A nanobody against a Clostridium DUF3783 protein

Let's begin with a tyrosine. It sits on a helix near the C-terminus of our target, a DUF3783 domain-containing protein from Clostridium, and the binder's N-terminus, CDR1 and CDR3 all gather around it. That binder is a nanobody of 115 residues. Every structure and outcome here is a computed prediction, and none has been tested at the bench.

Here is the target: MDLINEKVILAYGLTGADEEKFNDLLVKQNILPCRVIKKNMGNVTIREVLRDVKKTEGNSELPNEKLLIFSNFADKELYELIDDIRQIKSSDTILAAVTPTSINWTVSYLMHHLIAEREAYKKSK

And here is the starting nanobody: QLQLVESGGGLVQAGGSMRLSCAASRNIINSIMGWHRQAPGKQRELVAKILYSYPDYADSVKGRFTISRDNTKNTVYLQMNSLKVEDTAVYYCAAEVIAFLETYWGQGTQVTVSS

Here is the predicted structure of the unmutated complex.
């Protein structure tokens, strides 16, 4: 099975109320396997996560952030998902789509890239 | 911060064409880029948006307007053809940065279509 062609959501760090809100969204949209990234998966690549590779030994620990990564979603589907996520109150969850470049990055590298992007865009802090 | 600067607006005769540009101060690759418009006395409305591959258009402009983007220039465009008087509005560029669900707006550019 070629998992690269299937729509998948990768989730990291969602707990408590945020996890419940996200799960409710998945049920409402009748969507789609969600694959969990664990804190010790920092050296696993996005491609390896998509292929469900389980390697945790020797991995770096990921930051305390919340992350959703969308794989193989069309623009129209992403518009709807993003609108629905926007309705979730007070979410600081980082959102990303898998790209031909990022699929080869480790989760740690992608996450640090996104954190740096957040700092570049934010207003004042 | 992300800054957006529109250009290309002005006066045009009905049936004519016009191209709007929006220059972004930062990388827009992972942003939903869009054009909105606000006619006098009306609410601002979405005209067109694009994330990666498939633009989405308001019904009133389908077949007449085309949104495109050039990520190497951090610029998004709106090609407007077959213009009608009802297209008269201030047109705003918008960027929704999907990583953080934050929306940034340009200052707007006036488009006036005369009969």
């Amino acid at each position: 099975m070629d998992l690269i062609n299937e729509k998948v959501i990768l989730a990291y760090g969602l707990t408590g109320a945020d996890e419940e809100k996200f799960n409710d969204l998945l049920v409402k949209q009748n969507i789609l396997p969600c694959r969990v990234i664990k804190k010790n998966m920092g050296n696993v690549t996005i491609r390896e996560v998509l292929r469900d590779v389980k390697k945790t030994e020797g991995n770096s620990e990921l930051p305390n952030e919340k992350l959703l990564i969308f794989s193989n979603f069309a623009d129209k589907e992403l518009y709807e998902l993003i609108d629905d996520i926007r309705q979730i109150k007070s979410s600081d969850t980082i959102l990303a789509a898998v790209t031909p470049t990022s699929i080869n990055w480790t989760v740690s590298y992608l996450m640090h890239h996104l954190i740096a992007e957040r700092e570049a865009y934010k207003k004042s802090k | 911060q992300l800054q957006l600067v529109e250009s290309g607006g002005g006066l045009v005769q009905a049936g004519g064409s016009m191209r709007l540009s929006c220059a972004a101060s930062r990388n827009i690759i992972n942003s939903i880029m869009g054009w909105h418009r606000q006619a006098p006395g009306k609410q601002r409305e979405l005209v067109a948006k694009i994330l990666y591959s498939y633009p989405d258009y308001a019904d009133s402009v389908k077949g007449r307007f085309t949104i495109s983007r050039d990520n190497t220039k951090n610029t998004v465009y709106l090609q407007m053809n077959s213009l009608k008087v009802e297209d008269t509005a201030v047109y705003y560029c918008a960027a929704e940065v999907i990583a953080f669900l934050e929306t940034y707006w340009g200052q707007g550019t006036q488009v006036t279509v005369s009969s």

We number straight along each chain, without an antibody numbering scheme, which makes our tyrosine Y121. Its helix also carries L114, E117, R118 and K122. Another target helix presents D75, L78 and Y79 to the binder's CDR2, and I82 and R86 to CDR3, which also forms a backbone hydrogen bond with a target strand at L95. We compare each mutant with the template, meaning the best design so far.

Mutant 1. We start with Y104W, in the framework just after CDR3, where the binder's tyrosine hydrogen-bonds to the backbone of target Y121. When you put Y104W into the binder, predicted affinity for the target holds about level. The tryptophan lies against target Y121 and S124, and CDR1 adjusts, with binder R26 leaving Y121 for a salt bridge to target E117. The gains and losses may simply cancel, and we keep the tyrosine.

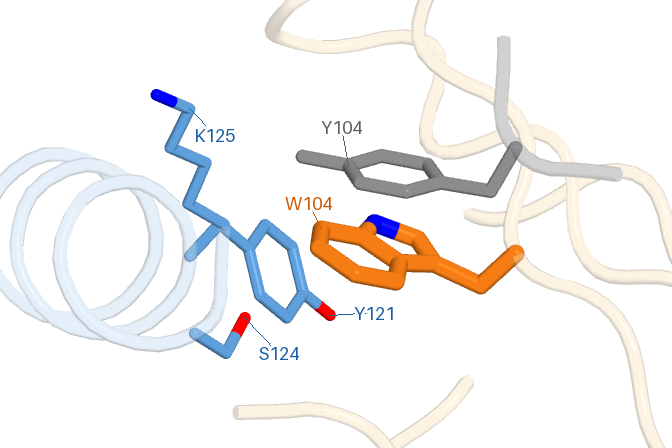
Y104W is shown near target Y121, S124 and K125, with the old side chain in gray, the new one in orange and the target's residues in blue. Dashes in these pictures mark polar contacts in a single prediction; some don't hold up in repeat predictions, and the text doesn't count them.

Mutant 2. A99I changes a CDR3 alanine whose backbone pairs with that of target L95. The complex between the target and the A99I variant is predicted to bind more tightly than the template. The backbone bond stays, and the side chain now reaches target E117 and R118. Those charged residues have hydrocarbon stems, which isoleucine probably covers better than a methyl group can. We carry A99I forward.

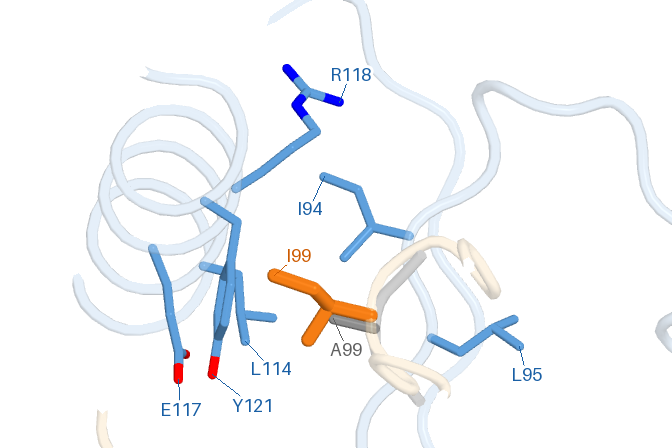
A99I is shown with target I94, L95, L114, E117, R118 and Y121.

Mutant 3. Also in CDR3, V97F replaces a valine that rests on target Y121. With V97F, the modelled complex seems far more loosely bound. The nanobody cannot be placed reliably on the target, so we have no new contacts to read. A plausible explanation is that the space beside Y121 is too small for a second aromatic ring. Valine stays.

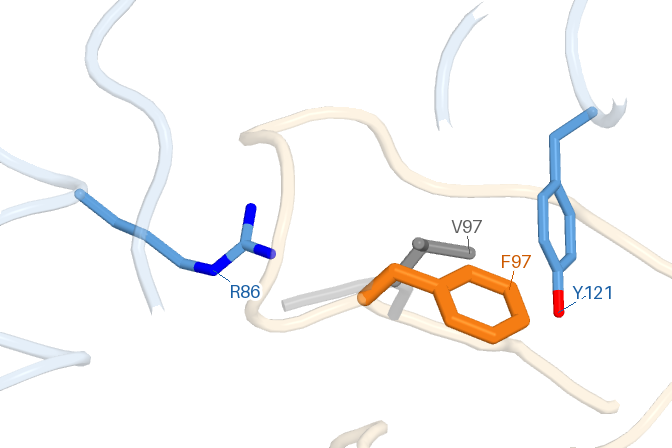
V97F is shown with target R86 and Y121.

Mutant 4. Now consider M33V, at a CDR1 methionine that makes no lasting contact with the target. Put this mutation into the binder, and predicted affinity rises. The valine makes no lasting contact either, and a backbone bond between binder Q1 and target Y121 is lost, so the contacts don't explain the gain. Perhaps a beta-branched residue steadies the loop next to binder I32. M33V joins A99I in the template.

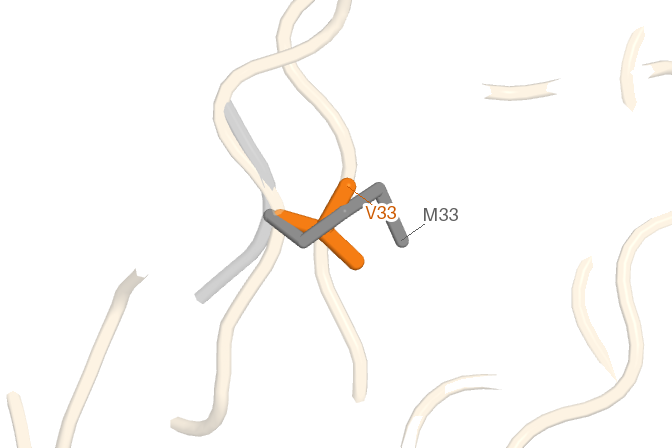
M33V is shown with no target residue close enough to draw.

Mutant 5. I99E changes the CDR3 isoleucine that bonds to the backbone of target L95 and leans on target E117. The I99E variant is predicted to bind much less tightly than the template. The backbone bond survives, but the new carboxylate sits close to that of E117, and binder L101 comes away from target R86. Repulsion between like charges is the likely cost, so we keep isoleucine.

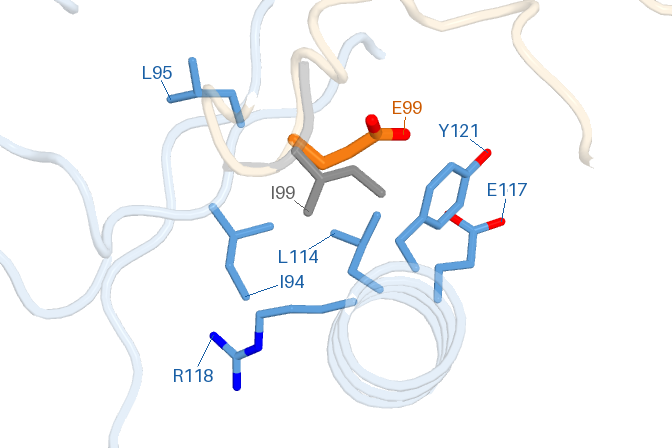
I99E is shown with target I94, L95, L114, E117, R118 and Y121.

Mutant 6. Over in CDR2, S53K replaces a serine that hydrogen-bonds to target D75 through both backbone and side chain. With S53K, the computed complex seems much more loosely bound, and no trustworthy binding arrangement emerges. You might expect lysine to suit an aspartate. But serine makes its bonds at very short range, and a long, flexible chain probably cannot reproduce that geometry. The template is unchanged.

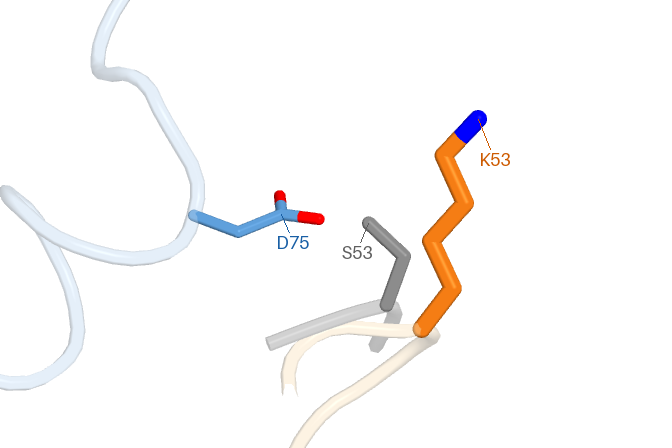
S53K is shown near target D75, with the variant laid onto the earlier design's pose.

Mutant 7. I32W puts tryptophan in place of a CDR1 isoleucine that sits against target Y79. When you make this mutation, predicted affinity falls steeply. The binder's position becomes uncertain, so we can only infer that the indole is too bulky to fit against this helix. We stay with isoleucine.

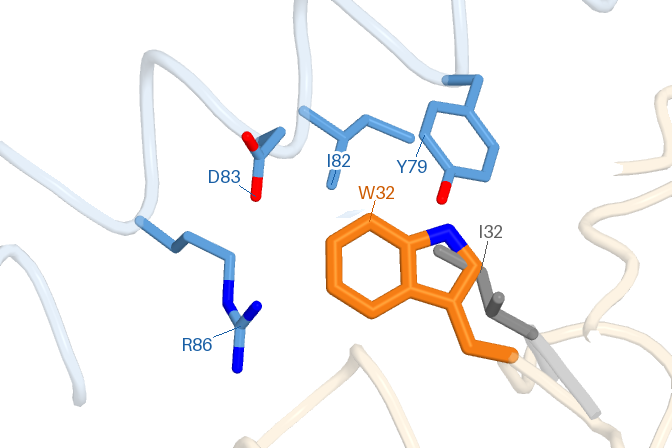
I32W is shown with target Y79, I82, D83 and R86.

Mutant 8. N27Y alters a CDR1 asparagine whose backbone hydrogen-bonds to target Y121. The N27Y complex is predicted to be far weaker than the template's, and it has no dependable structure to inspect. Why should the side chain matter when the contact uses the backbone? Asparagine often supports turns, so it may hold that backbone in place, or tyrosine may just be too large. Asparagine stays.

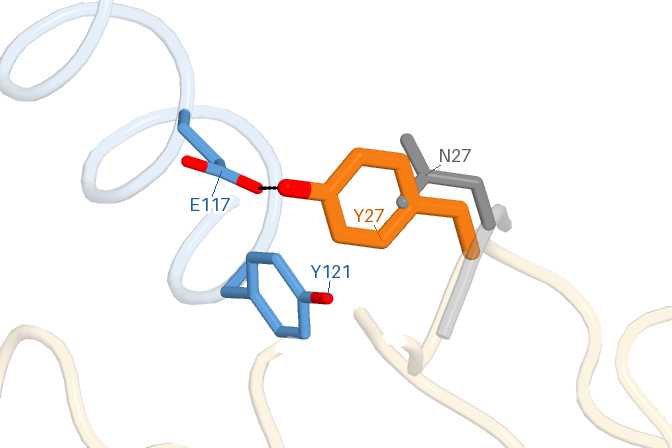
N27Y is shown with target E117 and Y121.

Mutant 9. Next door, I28W changes an isoleucine that only grazes target Y121. With I28W, the modelled complex seems far more loosely bound. The nanobody finds no convincing placement. Since the isoleucine offers so little direct contact, its job may be to support CDR1 from within, in a space that tryptophan would overfill. We leave the mutation behind.

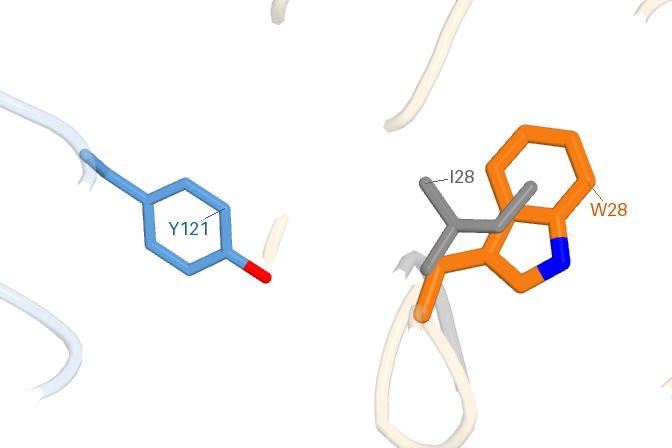
I28W is shown with target Y121.

Mutant 10. Back in CDR3, F100V replaces a phenylalanine lying across target R118 and Y121. Put F100V into the binder, and computed affinity drops sharply. Valine still touches R118 but loses Y121, while binder I99 picks up target I94. It seems that valine gives up the ring's reach and supplies nothing in exchange. The template stands.

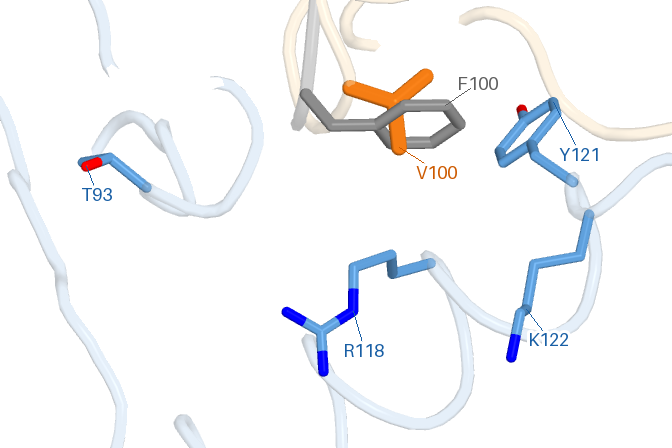
F100V is shown with target T93, R118, Y121 and K122.

Mutant 11. V97P takes us back to the CDR3 valine on target Y121. The V97P variant is expected to bind far less tightly than the template. Proline keeps the Y121 contact and adds a backbone bond to target R86. However, binder I99 loses its backbone pairing with target L95 and meets I94, and binder L101 also leaves L95. Proline's constrained backbone probably bends the loop away from its fit with the strand. We keep valine.

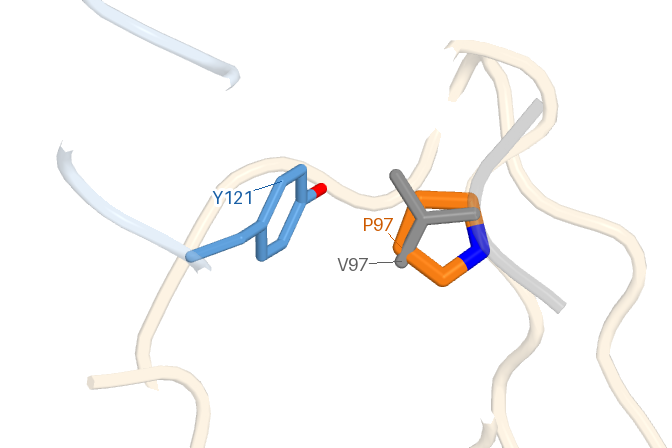
V97P is shown with target Y121.

Mutant 12. R26E reverses the charge of a CDR1 arginine that lies against target Y121. With R26E, the predicted complex seems more loosely bound. Glutamate still touches Y121, so the contacts offer no clear explanation. Arginine may cover the ring better, or an acid may be less welcome in the neighbourhood of target E117. Arginine stays.

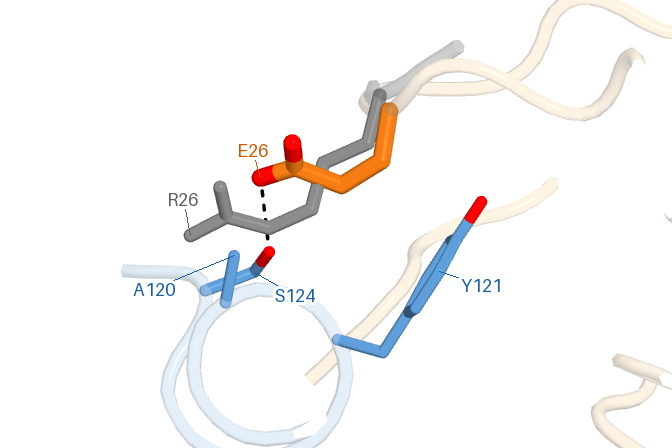
R26E is shown with target A120, Y121 and S124.

Mutant 13. P55R replaces a CDR2 proline that has no consistent contact with the target. When you put P55R into the binder, predicted affinity rises. The arginine finds no regular partner either, but elsewhere binder Q1 makes a backbone bond with target Y121, and binder I98 settles on target L95. The effect looks indirect, perhaps because removing proline lets CDR2 relax. P55R goes into the template with A99I and M33V.

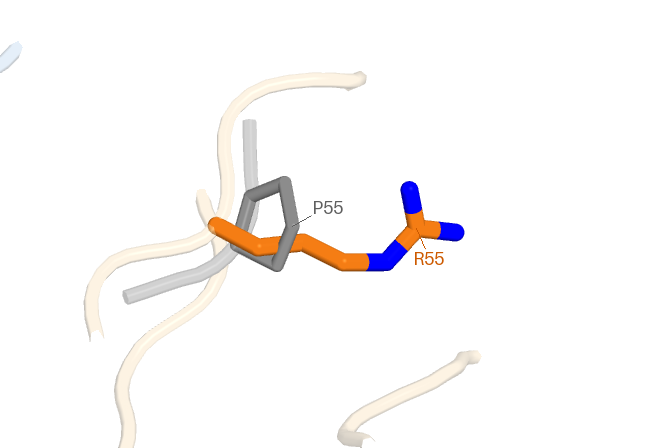
P55R is shown with no target residue near enough to appear.

Mutant 14. I99V trims one carbon from the CDR3 isoleucine, which in this template touches target L114 and E117 and pairs with the L95 backbone. The I99V variant is predicted to bind less tightly than the template. Valine keeps those contacts and even adds target R118 and Y121, so the loss isn't evident from its partners. Since alanine also trails isoleucine, the larger side chain may fill the space more snugly. We retain it.

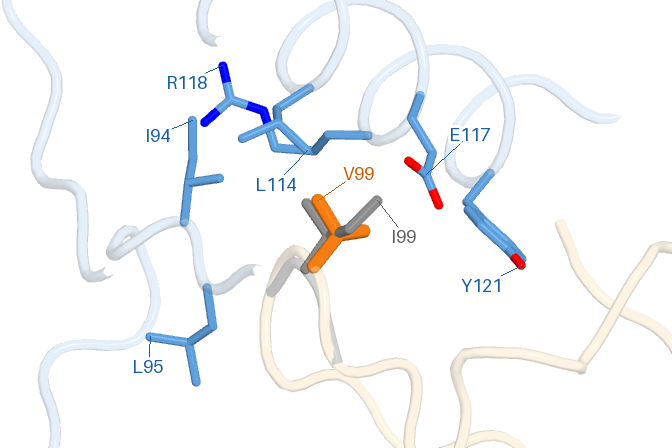
I99V is shown with target I94, L95, L114, E117, R118 and Y121.

Mutant 15. I32E puts an acid at the CDR1 position where isoleucine now contacts target Y79 and I82. With I32E, the modelled complex seems much more loosely bound. Glutamate keeps Y79 and forms a salt bridge with target R86, but gives up I82. Binder L2 and Y104 also lose contacts with target Y121, and binder I98 leaves target L95. The salt bridge apparently cannot pay for placing a charge in a closely fitted hydrophobic patch. Isoleucine stays.

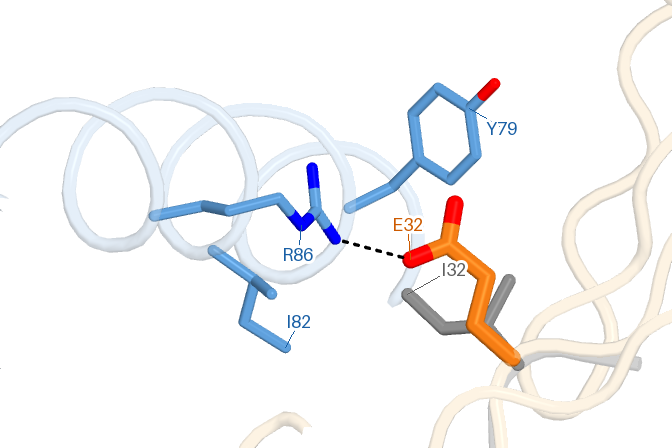
I32E is shown with target Y79, I82 and R86.

Mutant 16. F100D replaces the CDR3 phenylalanine, which at this point rests on target R118, Y121 and K122. Make this mutation, and predicted affinity for the target rises. Aspartate keeps R118 and forms a salt bridge with K122. Binder L2 gains a backbone bond with target Y121, and binder L101 reaches target I82. Like valine, aspartate gives up the ring's contact with Y121, but it offers a charge suited to these basic neighbours, which probably makes the difference. We carry F100D forward.

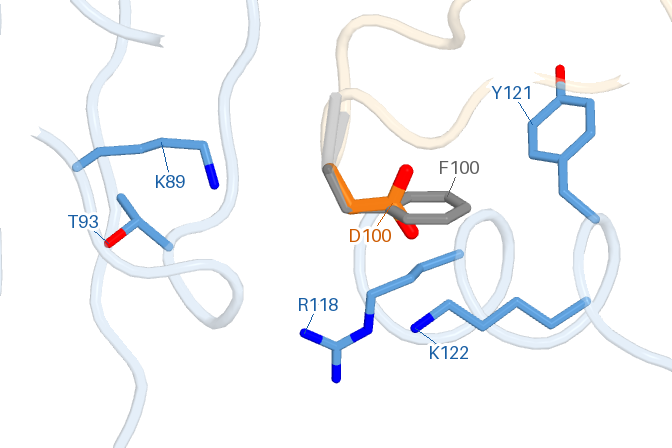
F100D is shown with target K89, T93, R118, Y121 and K122.

Mutant 17. E96D shortens the CDR3 glutamate that forms a salt bridge with target R86. The E96D complex is predicted to hold together far less tightly than the template's. The bridge persists, but binder I99 loses its backbone bond to target L95 and touches I94, while binder L101 leaves target I82 and meets T93. The loop probably has to shift for the shorter acid to reach R86. We keep glutamate.

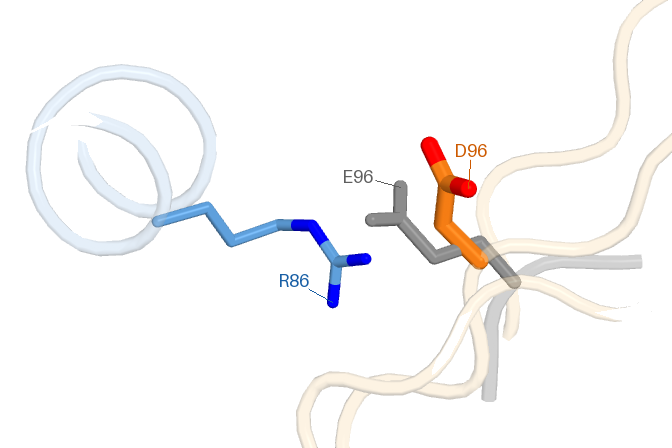
E96D is shown with target R86.

Mutant 18. E102D changes a CDR3 glutamate that only brushes target K122. With E102D, the computed complex seems far more loosely bound. Aspartate makes just a glancing contact with target R86. Again, binder I99 trades its L95 backbone bond for contact with I94, and binder L101 loses target I82. Target Y79 also switches its hydrogen bond from binder K49 to D56. This suggests that the glutamate helps shape CDR3, and it stays.

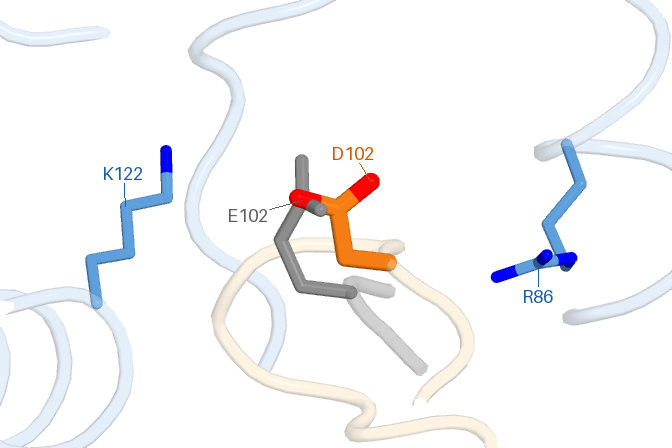
E102D is shown with target R86 and K122.

The best design of the series therefore carries M33V, P55R, A99I and F100D. It is predicted to bind far better than the starting nanobody, and its interface is modelled with confidence.

Here is its sequence: QLQLVESGGGLVQAGGSMRLSCAASRNIINSIVGWHRQAPGKQRELVAKILYSYRDYADSVKGRFTISRDNTKNTVYLQMNSLKVEDTAVYYCAAEVIIDLETYWGQGTQVTVSS

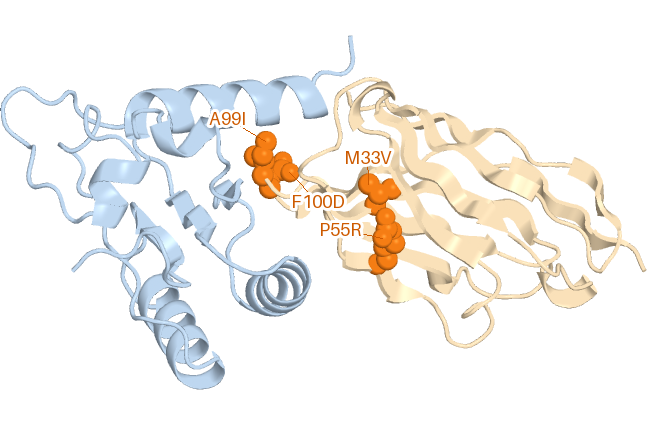
The whole final complex is shown with the target in pale blue, the binder in pale orange and the side chains that differ from the start as orange spheres.

So what does this target want from a binder? The predictions favor a CDR3 that pairs its backbone with target L95 at binder position 99. They prefer isoleucine there to alanine or valine, and strongly disfavor glutamate beside target E117. Hydrophobic I98 and L101 on the binder cover target I82 and L95. Acids are favored where they meet basic residues at the appropriate distance, with glutamate at 96 for target R86 and aspartate at 100 for target K122.

Around target Y121, the predictions favor a compact valine at binder position 97, arginine at 26 and asparagine at 27. Along the other helix, they favor isoleucine at 32 against target Y79 and a small, hydrogen-bonding serine at 53 against target D75. Positions with little or no direct contact matter too, with isoleucine preferred at 28, valine at 33, arginine at 55 and glutamate at 102.

Finally, the predictions argue against large aromatics at binder positions 27, 28, 32 and 97, glutamate at 26 or 32, lysine at 53 and valine at 100. They also disfavor proline at 97 and shorter acids at 96 or 102, each of which costs the modelled CDR3 its backbone bond to the target strand.